Fitting a nanobody to the ribonuclease P protein component

This site on the ribonuclease P protein component mixes positively charged side chains with aromatic and aliphatic ones, across a helix and a sheet. A binder has to cover the oily parts without stranding polar groups away from water. All structures and binding outcomes here come from computation, not experiment.

Target: MHKKLRLRNRADFNRIYRFGKSFANRQLVVYWSNKPDIERFRLGVSASKKIGNAVVRNRMRRLLKEIVRLHEAEIRDHVDLILIVRSGAVGMEYKELEKSVLHVLRKASLLRASGR

Starting nanobody: EVQLLESGGGLVQPGGSLRLSCAASGFSLSSYQMSWVRQAPGKGPEWVSGIIEEYGLTYYADSVQGRFTISRDNSKNTLYLQMNSLRAEDTAVYYCARRQIVDPDSDWSHEGTESRGQGTLVTVSS

Folding the sequences together gives this model.
């Protein structure tokens, strides 16, 4: 994941949690907020202690970052988004998790239109 | 008749601890996103902490991260703020709030009535 496409500071995460929109399926929650002053998008990934130990949490974060990296061109411009891991995602393989990521992004209108 | 009653404030020395409580009535805490907000004398409100229990998410302002802990007891319908390592700059009236989500960068804002209690005063002084 390109470092310019990463949410890194707590203030940005807090702003998105406080003021952003959200959508959830059984595996993931996406929070997002429009950010007109950035060129593309920025991604944050969150995995709470409720989903597992540090090994489980680090694996889930790594998978989500890789999925978004491989679909980077499909994500709309001018948005900050956070993906939150839910318990239903734990133990999923890449392909299953990829489908769930695309599902929440599509439902949140965070994917580019046709001709993408 | 949504009501929120904050308590547990008082005078404490720097480095001390307090636990604030917020008793809720007229709604179930388990159904809402809750937060703590504080207002120092002569200043505007400052958001302190939030909890989204459904997703296992607690989050904090930088100024309190590592020192404060938000929690709730659904059986008592009560929200808590455990405040440790208190500093003079933590002096404020503390309010619990039922969160409404406002996105100033979106044309999709669901602005609703934010419910707050009367507040409880925390004074951190030598």
């Amino acid at each position: 994941m390109h470092k310019k496409l990463r949410l890194r500071n707590r203030a940005d995460f807090n702003r998105i949690y406080r003021f952003g929109k959200s959508f959830a399926n059984r595996q993931l929650v996406v929070y997002w907020s429009n950010k007109p002053d950035i060129e593309r998008f920025r991604l944050g990934v969150s995995a709470s202690k409720k989903i597992g130990n540090a090994v489980v949490r680090n694996r889930m974060r790594r998978l989500l970052k890789e999925i978004v990296r491989l679909h980077e061109a499909e994500i709309r411009d001018h948005v900050d988004l956070i993906l939150i891991v839910r318990s239903g995602a734990v133990g999923m393989e890449y392909k299953e998790l990829e489908k769930s990521v695309l599902h929440v992004l599509r439902k949140a209108s965070l994917l580019r239109a046709s001709g993408r | 008749e949504v009501q929120l009653l904050e308590s547990g404030g008082g005078l404490v020395q720097p480095g001390g601890s307090l636990r604030l409580s917020c008793a809720a009535s007229g709604f179930s805490l388990s159904s809402y996103q809750m937060s703590w907000v504080r207002q120092a004398p002569g200043k505007g409100p400052e958001w302190v902490s939030g909890i989204i229990e459904e997703y296992g998410l607690t989050y904090y302002a930088d100024s309190v991260q590592g020192r404060f802990t938000i929690s709730r007891d659904n059986s008592k319908n009560t929200l808590y703020l455990q405040m440790n390592s208190l500093r003079a700059e933590d002096t404020a009236v503390y309010y619990c709030a039922r969160r409404q989500i406002v996105d100033p960068d979106s044309d999709w804002s669901h602005e609703g009535t934010e419910s707050r209690g009367q507040g409880t005063l925390v004074t951190v002084s030598s």

Numbering runs sequentially along each chain, not by an antibody scheme. Every change is in the nanobody, and each mutant is compared with the working design, initially the starting sequence.

Problem: What does Y55→M/L57→M/D105→S do across the CDR2 and CDR3 loops?

Solution: It comes out far behind in the prediction. Binder Y55 lay against target V29 and Y31, and binder L57 against target Y17, while position 105 had no steady partner. The mutant cannot be placed reliably; flexible methionines may fit this patch poorly.

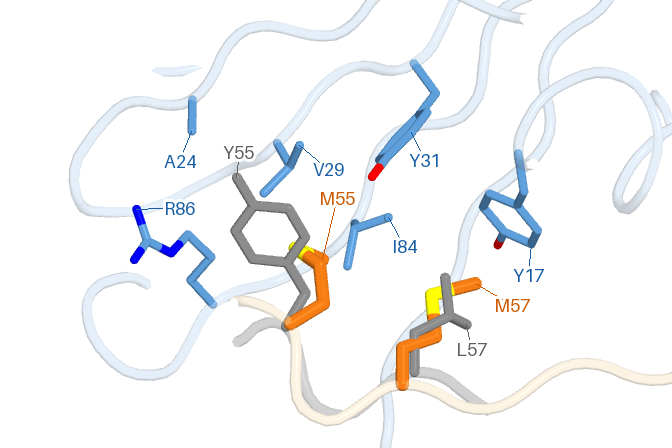
Y55→M/L57→M overlaid on the earlier pose, with old side chains gray, new ones orange, and target residues including Y17, V29 and Y31 blue. In every panel, a dashed line is a polar contact in that particular model; some don't hold up in repeat predictions, and the text doesn't count them.

Problem: How does L57→V/S109→P, in CDR2 and CDR3, fare?

Solution: It is predicted to bind much more tightly and becomes the working design. Valine keeps target Y17 and adds I84. Binder I52 now meets target Y17 and Y31, and binder Y55 reaches target I84. The shorter side chain may let CDR2 settle closer, though the proline, without a steady contact, could help by stiffening CDR3.

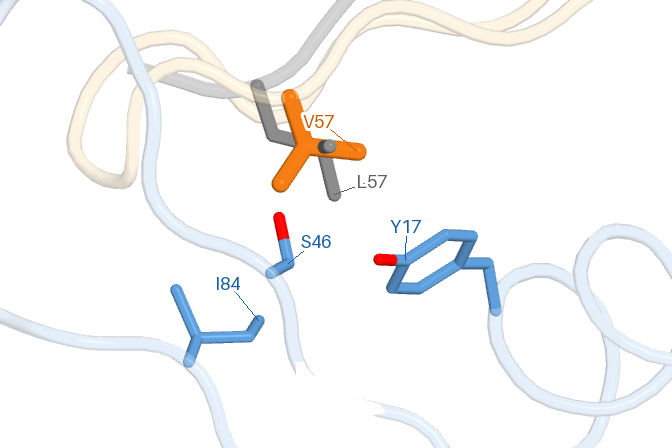
L57→V with target Y17, S46 and I84.

Problem: What if D103→S/S106→D/D107→E rearranges the acids of CDR3?

Solution: The mutant is far superior by the score and is carried forward. Position 106 keeps its backbone hydrogen bond to target K21, while 103 and 107 only graze the target. Binder V102 gains a backbone-to-backbone hydrogen bond with target S22, suggesting a better-seated loop.

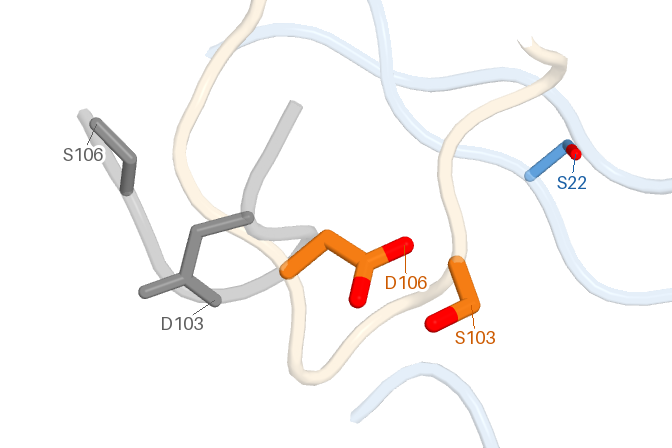
S106→D/D103→S with target S22, the earlier binder overlaid on the mutant's pose.

Problem: What follows from I52→L/Y59→M/S103→Y, in CDR2 and CDR3?

Solution: Predicted binding is much weaker. Leucine retains target Y17 and Y31, but methionine loses target R18. The new tyrosine finds no steady partner, and binder V102 loses its bonds to target S22, perhaps because the added bulk displaces CDR3.

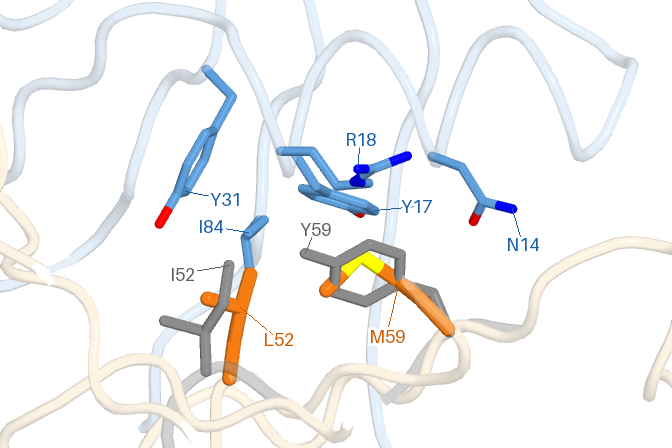
Y59→M/I52→L with target N14, Y17, R18 and Y31.

Problem: How does Y55→F/V102→P/H110→V, in the same loops, compare?

Solution: It falls far behind in the prediction, and the pose shifts. Phenylalanine keeps most of tyrosine's contacts, and position 110 loses only a glancing touch on target F19. Proline has no backbone NH, which may explain the lost bonding to target S22.

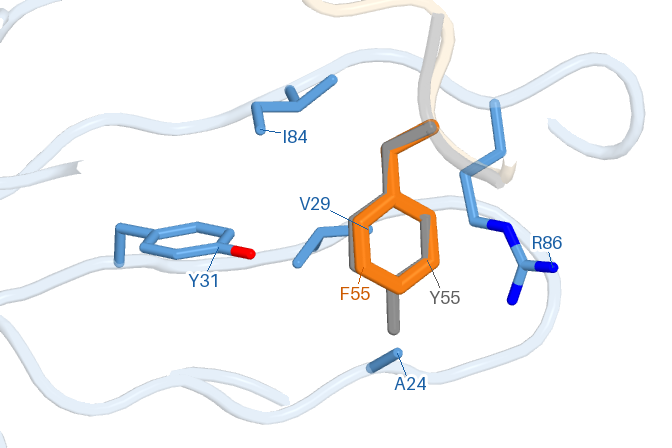
Y55→F with target A24, V29, Y31, I84 and R86.

Problem: What does Y55→W/Y59→D do within CDR2?

Solution: It is far inferior by the score, with no dependable pose. Binder Y55 covered the target sheet around V29, and binder Y59 rested on the target helix at N14, Y17 and R18. Tryptophan may crowd the sheet, and aspartate lacks a ring to cover the helix.

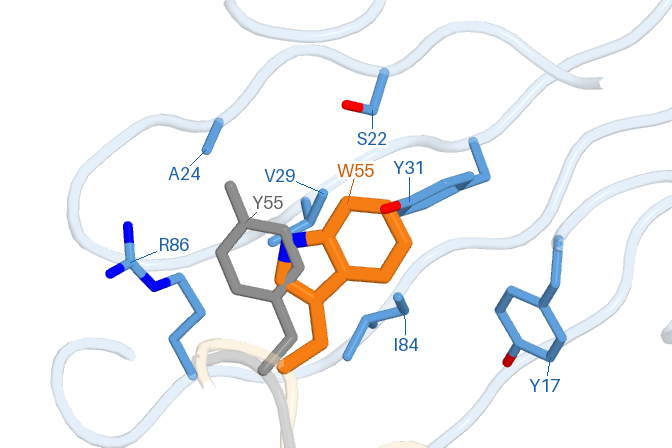
Y55→W overlaid on the earlier pose, with target V29, Y31, I84 and R86.

Problem: Where does S103→T/P104→E, in CDR3, rank?

Solution: It ranks far behind in the prediction. Binder P104 nestled against target F23 and W32 and bonded through its backbone to target K21. Glutamate meets target K107 instead, and neighbouring loop contacts are lost. A flexible acid probably suits those aromatics less than proline's ring does.

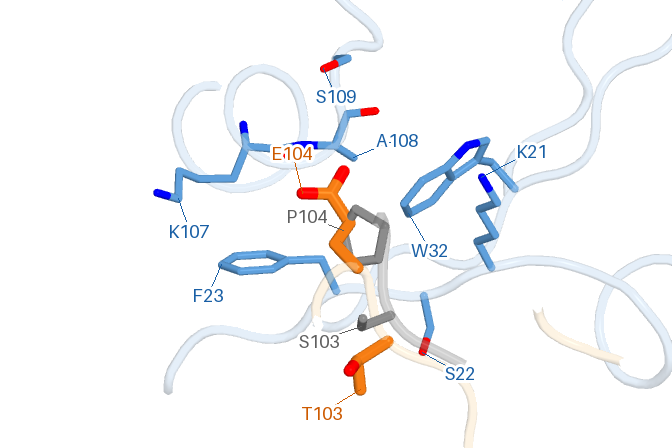
P104→E/S103→T with target K21, F23, W32 and K107.

Problem: What happens with P104→D/W108→Q, also in CDR3?

Solution: The mutant is predicted to bind far more weakly. Binder W108 spanned target G20, K21, W32 and S33. Neither replacement holds a steady contact, and the backbone bonds to target K21 and S22 disappear, suggesting that the rings help anchor the loop.

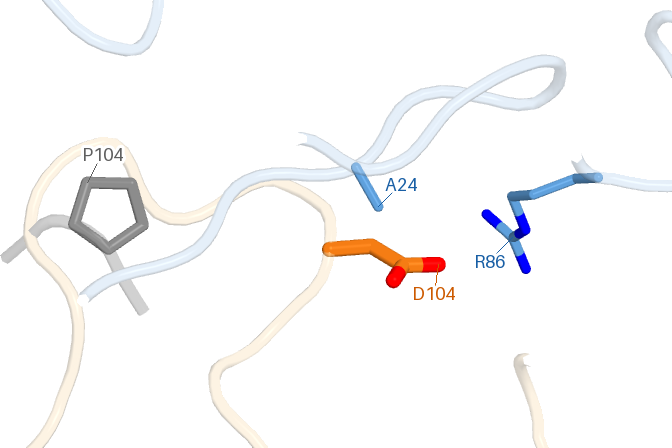
P104→D with target A24 and R86, the earlier binder overlaid on the mutant's pose.

Problem: What is the effect of V57→A/Y59→A in CDR2?

Solution: The result is far inferior by the score, and its placement is uncertain. Both original side chains leaned on target Y17, and alanines are probably too small to cover that ring.

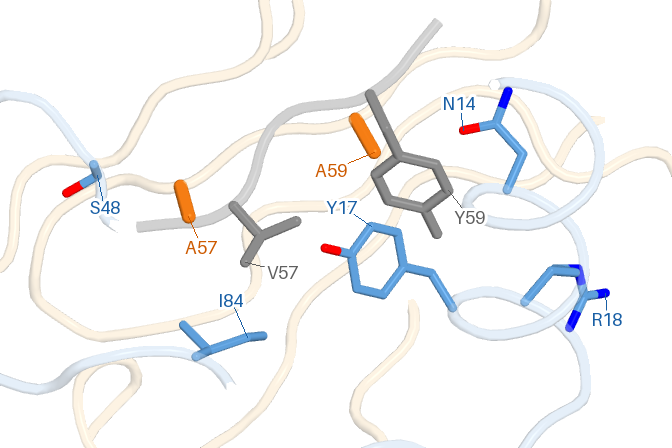
Y59→A/V57→A with target N14, Y17, R18 and I84.

Problem: How does Y55→E/V102→P/S103→Q, spanning CDR2 and CDR3, perform?

Solution: It comes out far behind in the prediction. Glutamate forms a salt bridge with target R86 but gives up target A24 and Y31, and proline again forfeits the bonds to target S22. Binder E53 also parts from target K50. The new charge pair apparently cannot repay these losses.

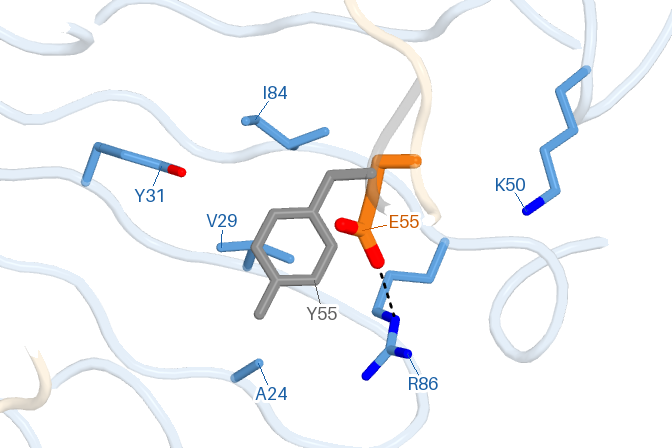
Y55→E with target V29, Y31, K50 and R86.

Problem: What about G56→W/P104→N/W108→Q, in the same loops?

Solution: Predicted binding is weaker. Tryptophan at 56 lies against target S48, K50 and I51, where glycine hardly reached, but positions 104 and 108 lose their hold. The added CDR2 surface may partly offset the CDR3 loss.

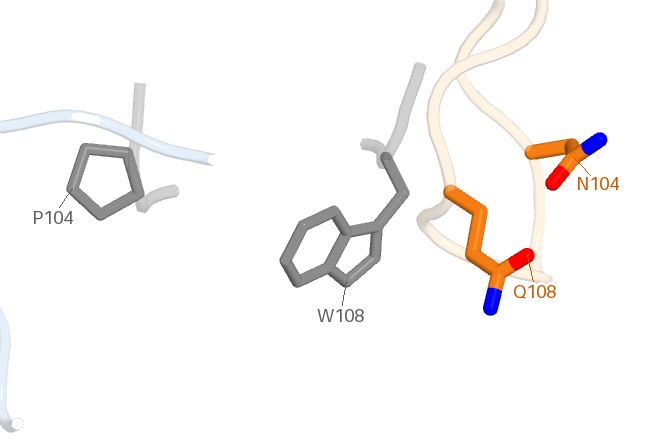
P104→N/W108→Q, the earlier binder overlaid on the mutant's pose.

Problem: What do the hydrophobic replacements I52→L/Y59→F/P109→L do in these loops?

Solution: They leave the mutant far inferior by the score. Position 52 keeps its partners, but phenylalanine loses target R18, and position 109 leaves target F19, which proline contacts in the working design. The pose shifts and CDR3 backbone bonds break, possibly because the loop is less rigid.

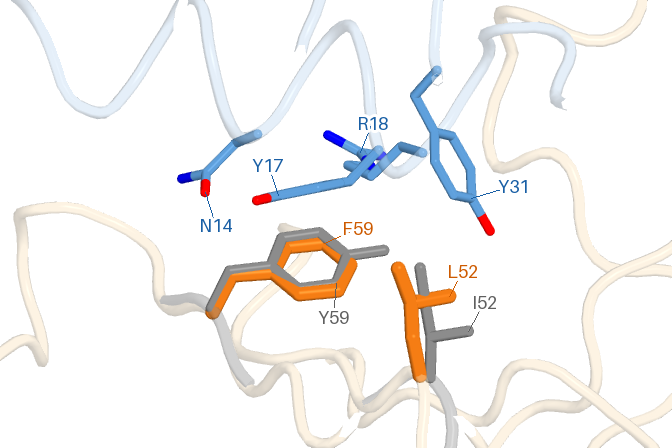
Y59→F/I52→L with target N14, Y17, R18 and Y31.

Problem: How does I52→V/P104→W, smaller in CDR2 and larger in CDR3, fare?

Solution: It is expected to bind much more weakly. Valine loses target Y17 and only brushes Y31, while tryptophan meets target R26 in place of F23 and W32. The pose shifts, suggesting a size mismatch at either or both positions.

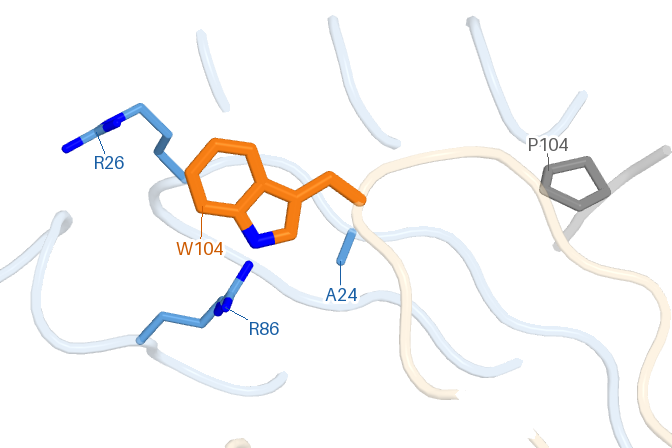
P104→W with target A24, R26 and R86, the earlier binder overlaid on the mutant's pose.

Problem: What if Y59→D/W108→Q makes both loops more polar?

Solution: The prediction puts it far behind, with no reliable pose. The rings that covered target Y17 and W32 are gone, probably removing support from both helix and sheet.

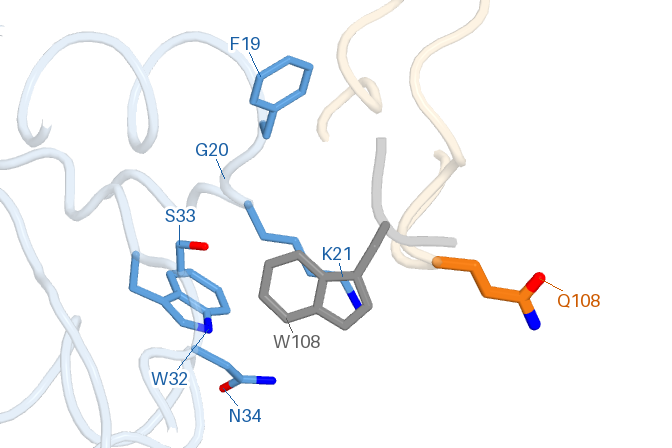
W108→Q overlaid on the earlier pose, with target G20, K21, W32 and S33.

Problem: Where does Y55→W/R99→G, in CDR2 and CDR3, stand?

Solution: By the score, it is far inferior. Tryptophan keeps most sheet contacts, but glycine loses arginine's hydrogen bond to the backbone of target R18. In the shifted pose, CDR3 gains contacts with target F23 but sheds backbone bonds to target K21 and S22, apparently a poor trade.

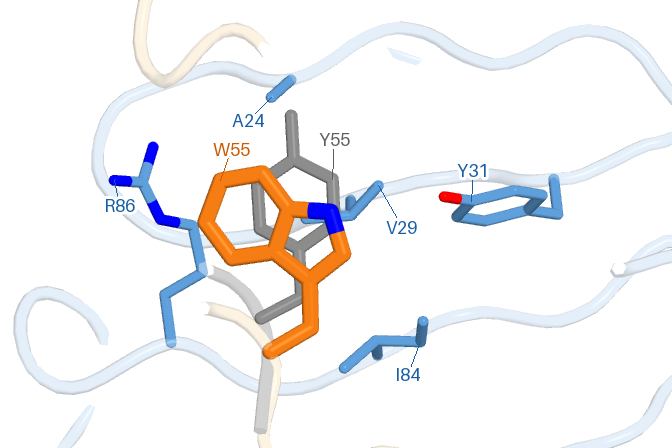
Y55→W with target A24, V29, Y31, I84 and R86.

Problem: What does E53→K/Y55→K/W108→Q do in those loops?

Solution: Modelled binding is far weaker, and the pose is different. Binder E53 had a salt bridge with target K50; neither new lysine finds a steady partner, and glutamine bonds to target R26 and R86. This basic surface may repel the added positive charge.

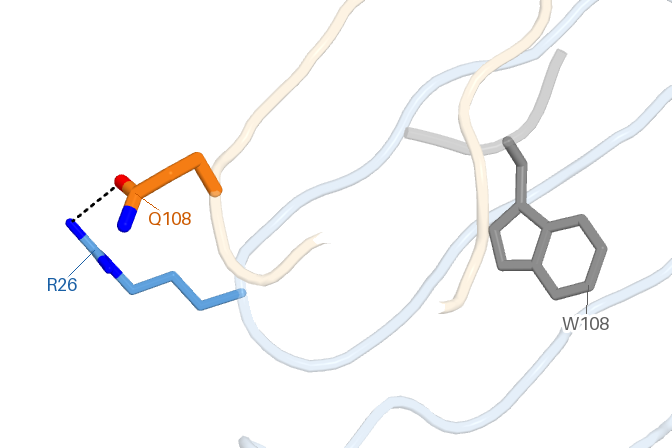
W108→Q with target R26, the earlier binder overlaid on the mutant's pose.

Problem: How does E53→A/V102→Q/H110→Q, in CDR2 and CDR3, compare?

Solution: It comes out ahead in the prediction and is kept. The salt bridge to target K50 goes and position 110 has no steady contact, but binder Q102 preserves the bonds to target S22. Binder Q33 gains target Y31, binder R99 bonds to the backbone of target Y17, and binder W108 reaches target N34. These gains may outweigh the loss, though no single change can be credited.

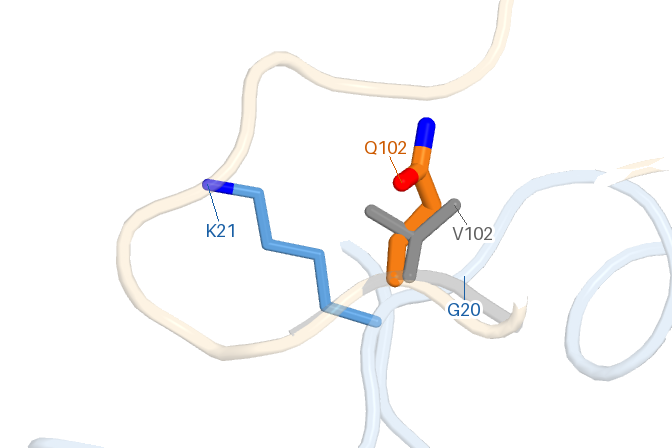
V102→Q with target G20 and K21.

The best design overall carries E53→A/L57→V/V102→Q/D103→S/S106→D/D107→E/S109→P/H110→Q. Its interface is confidently modelled, and it is predicted to bind much more tightly than the start.

Final nanobody: EVQLLESGGGLVQPGGSLRLSCAASGFSLSSYQMSWVRQAPGKGPEWVSGIIAEYGVTYYADSVQGRFTISRDNSKNTLYLQMNSLRAEDTAVYYCARRQIQSPDDEWPQEGTESRGQGTLVTVSS

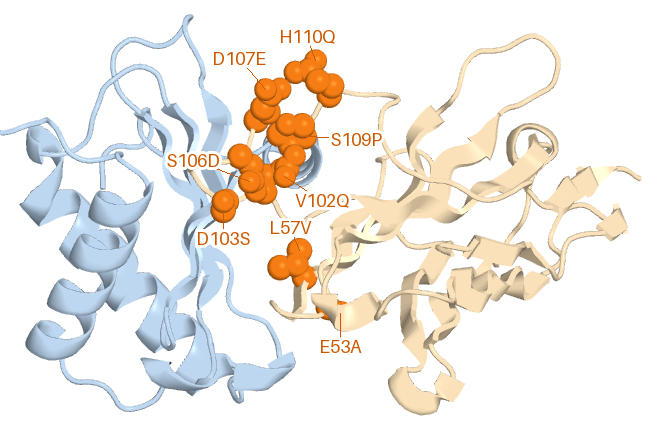
The final complex, target pale blue and binder pale orange, with side chains that differ from the start as orange spheres.

The predictions favor a closely fitted hydrophobic CDR2: branched I52 and V57 around target Y17, tyrosine at 55 over target V29 and Y31, and tyrosine at 59 along the target helix. Framework W47, Y60, D62 and Q65 add contacts around target R10, N14 and R18, though they were never varied.

In CDR3, they favor backbone bonding to target K21 and S22, with valine or glutamine at 102, serine at 103, prolines at 104 and 109, and tryptophan at 108, alongside arginine at 99 bonding to the helix backbone. They disfavor mutants with proline at 102, lysines at 53 and 55, or polar replacements for the contact rings, while the salt bridge from 53 appears dispensable. Because changes always came in groups, each single-position preference remains an inference.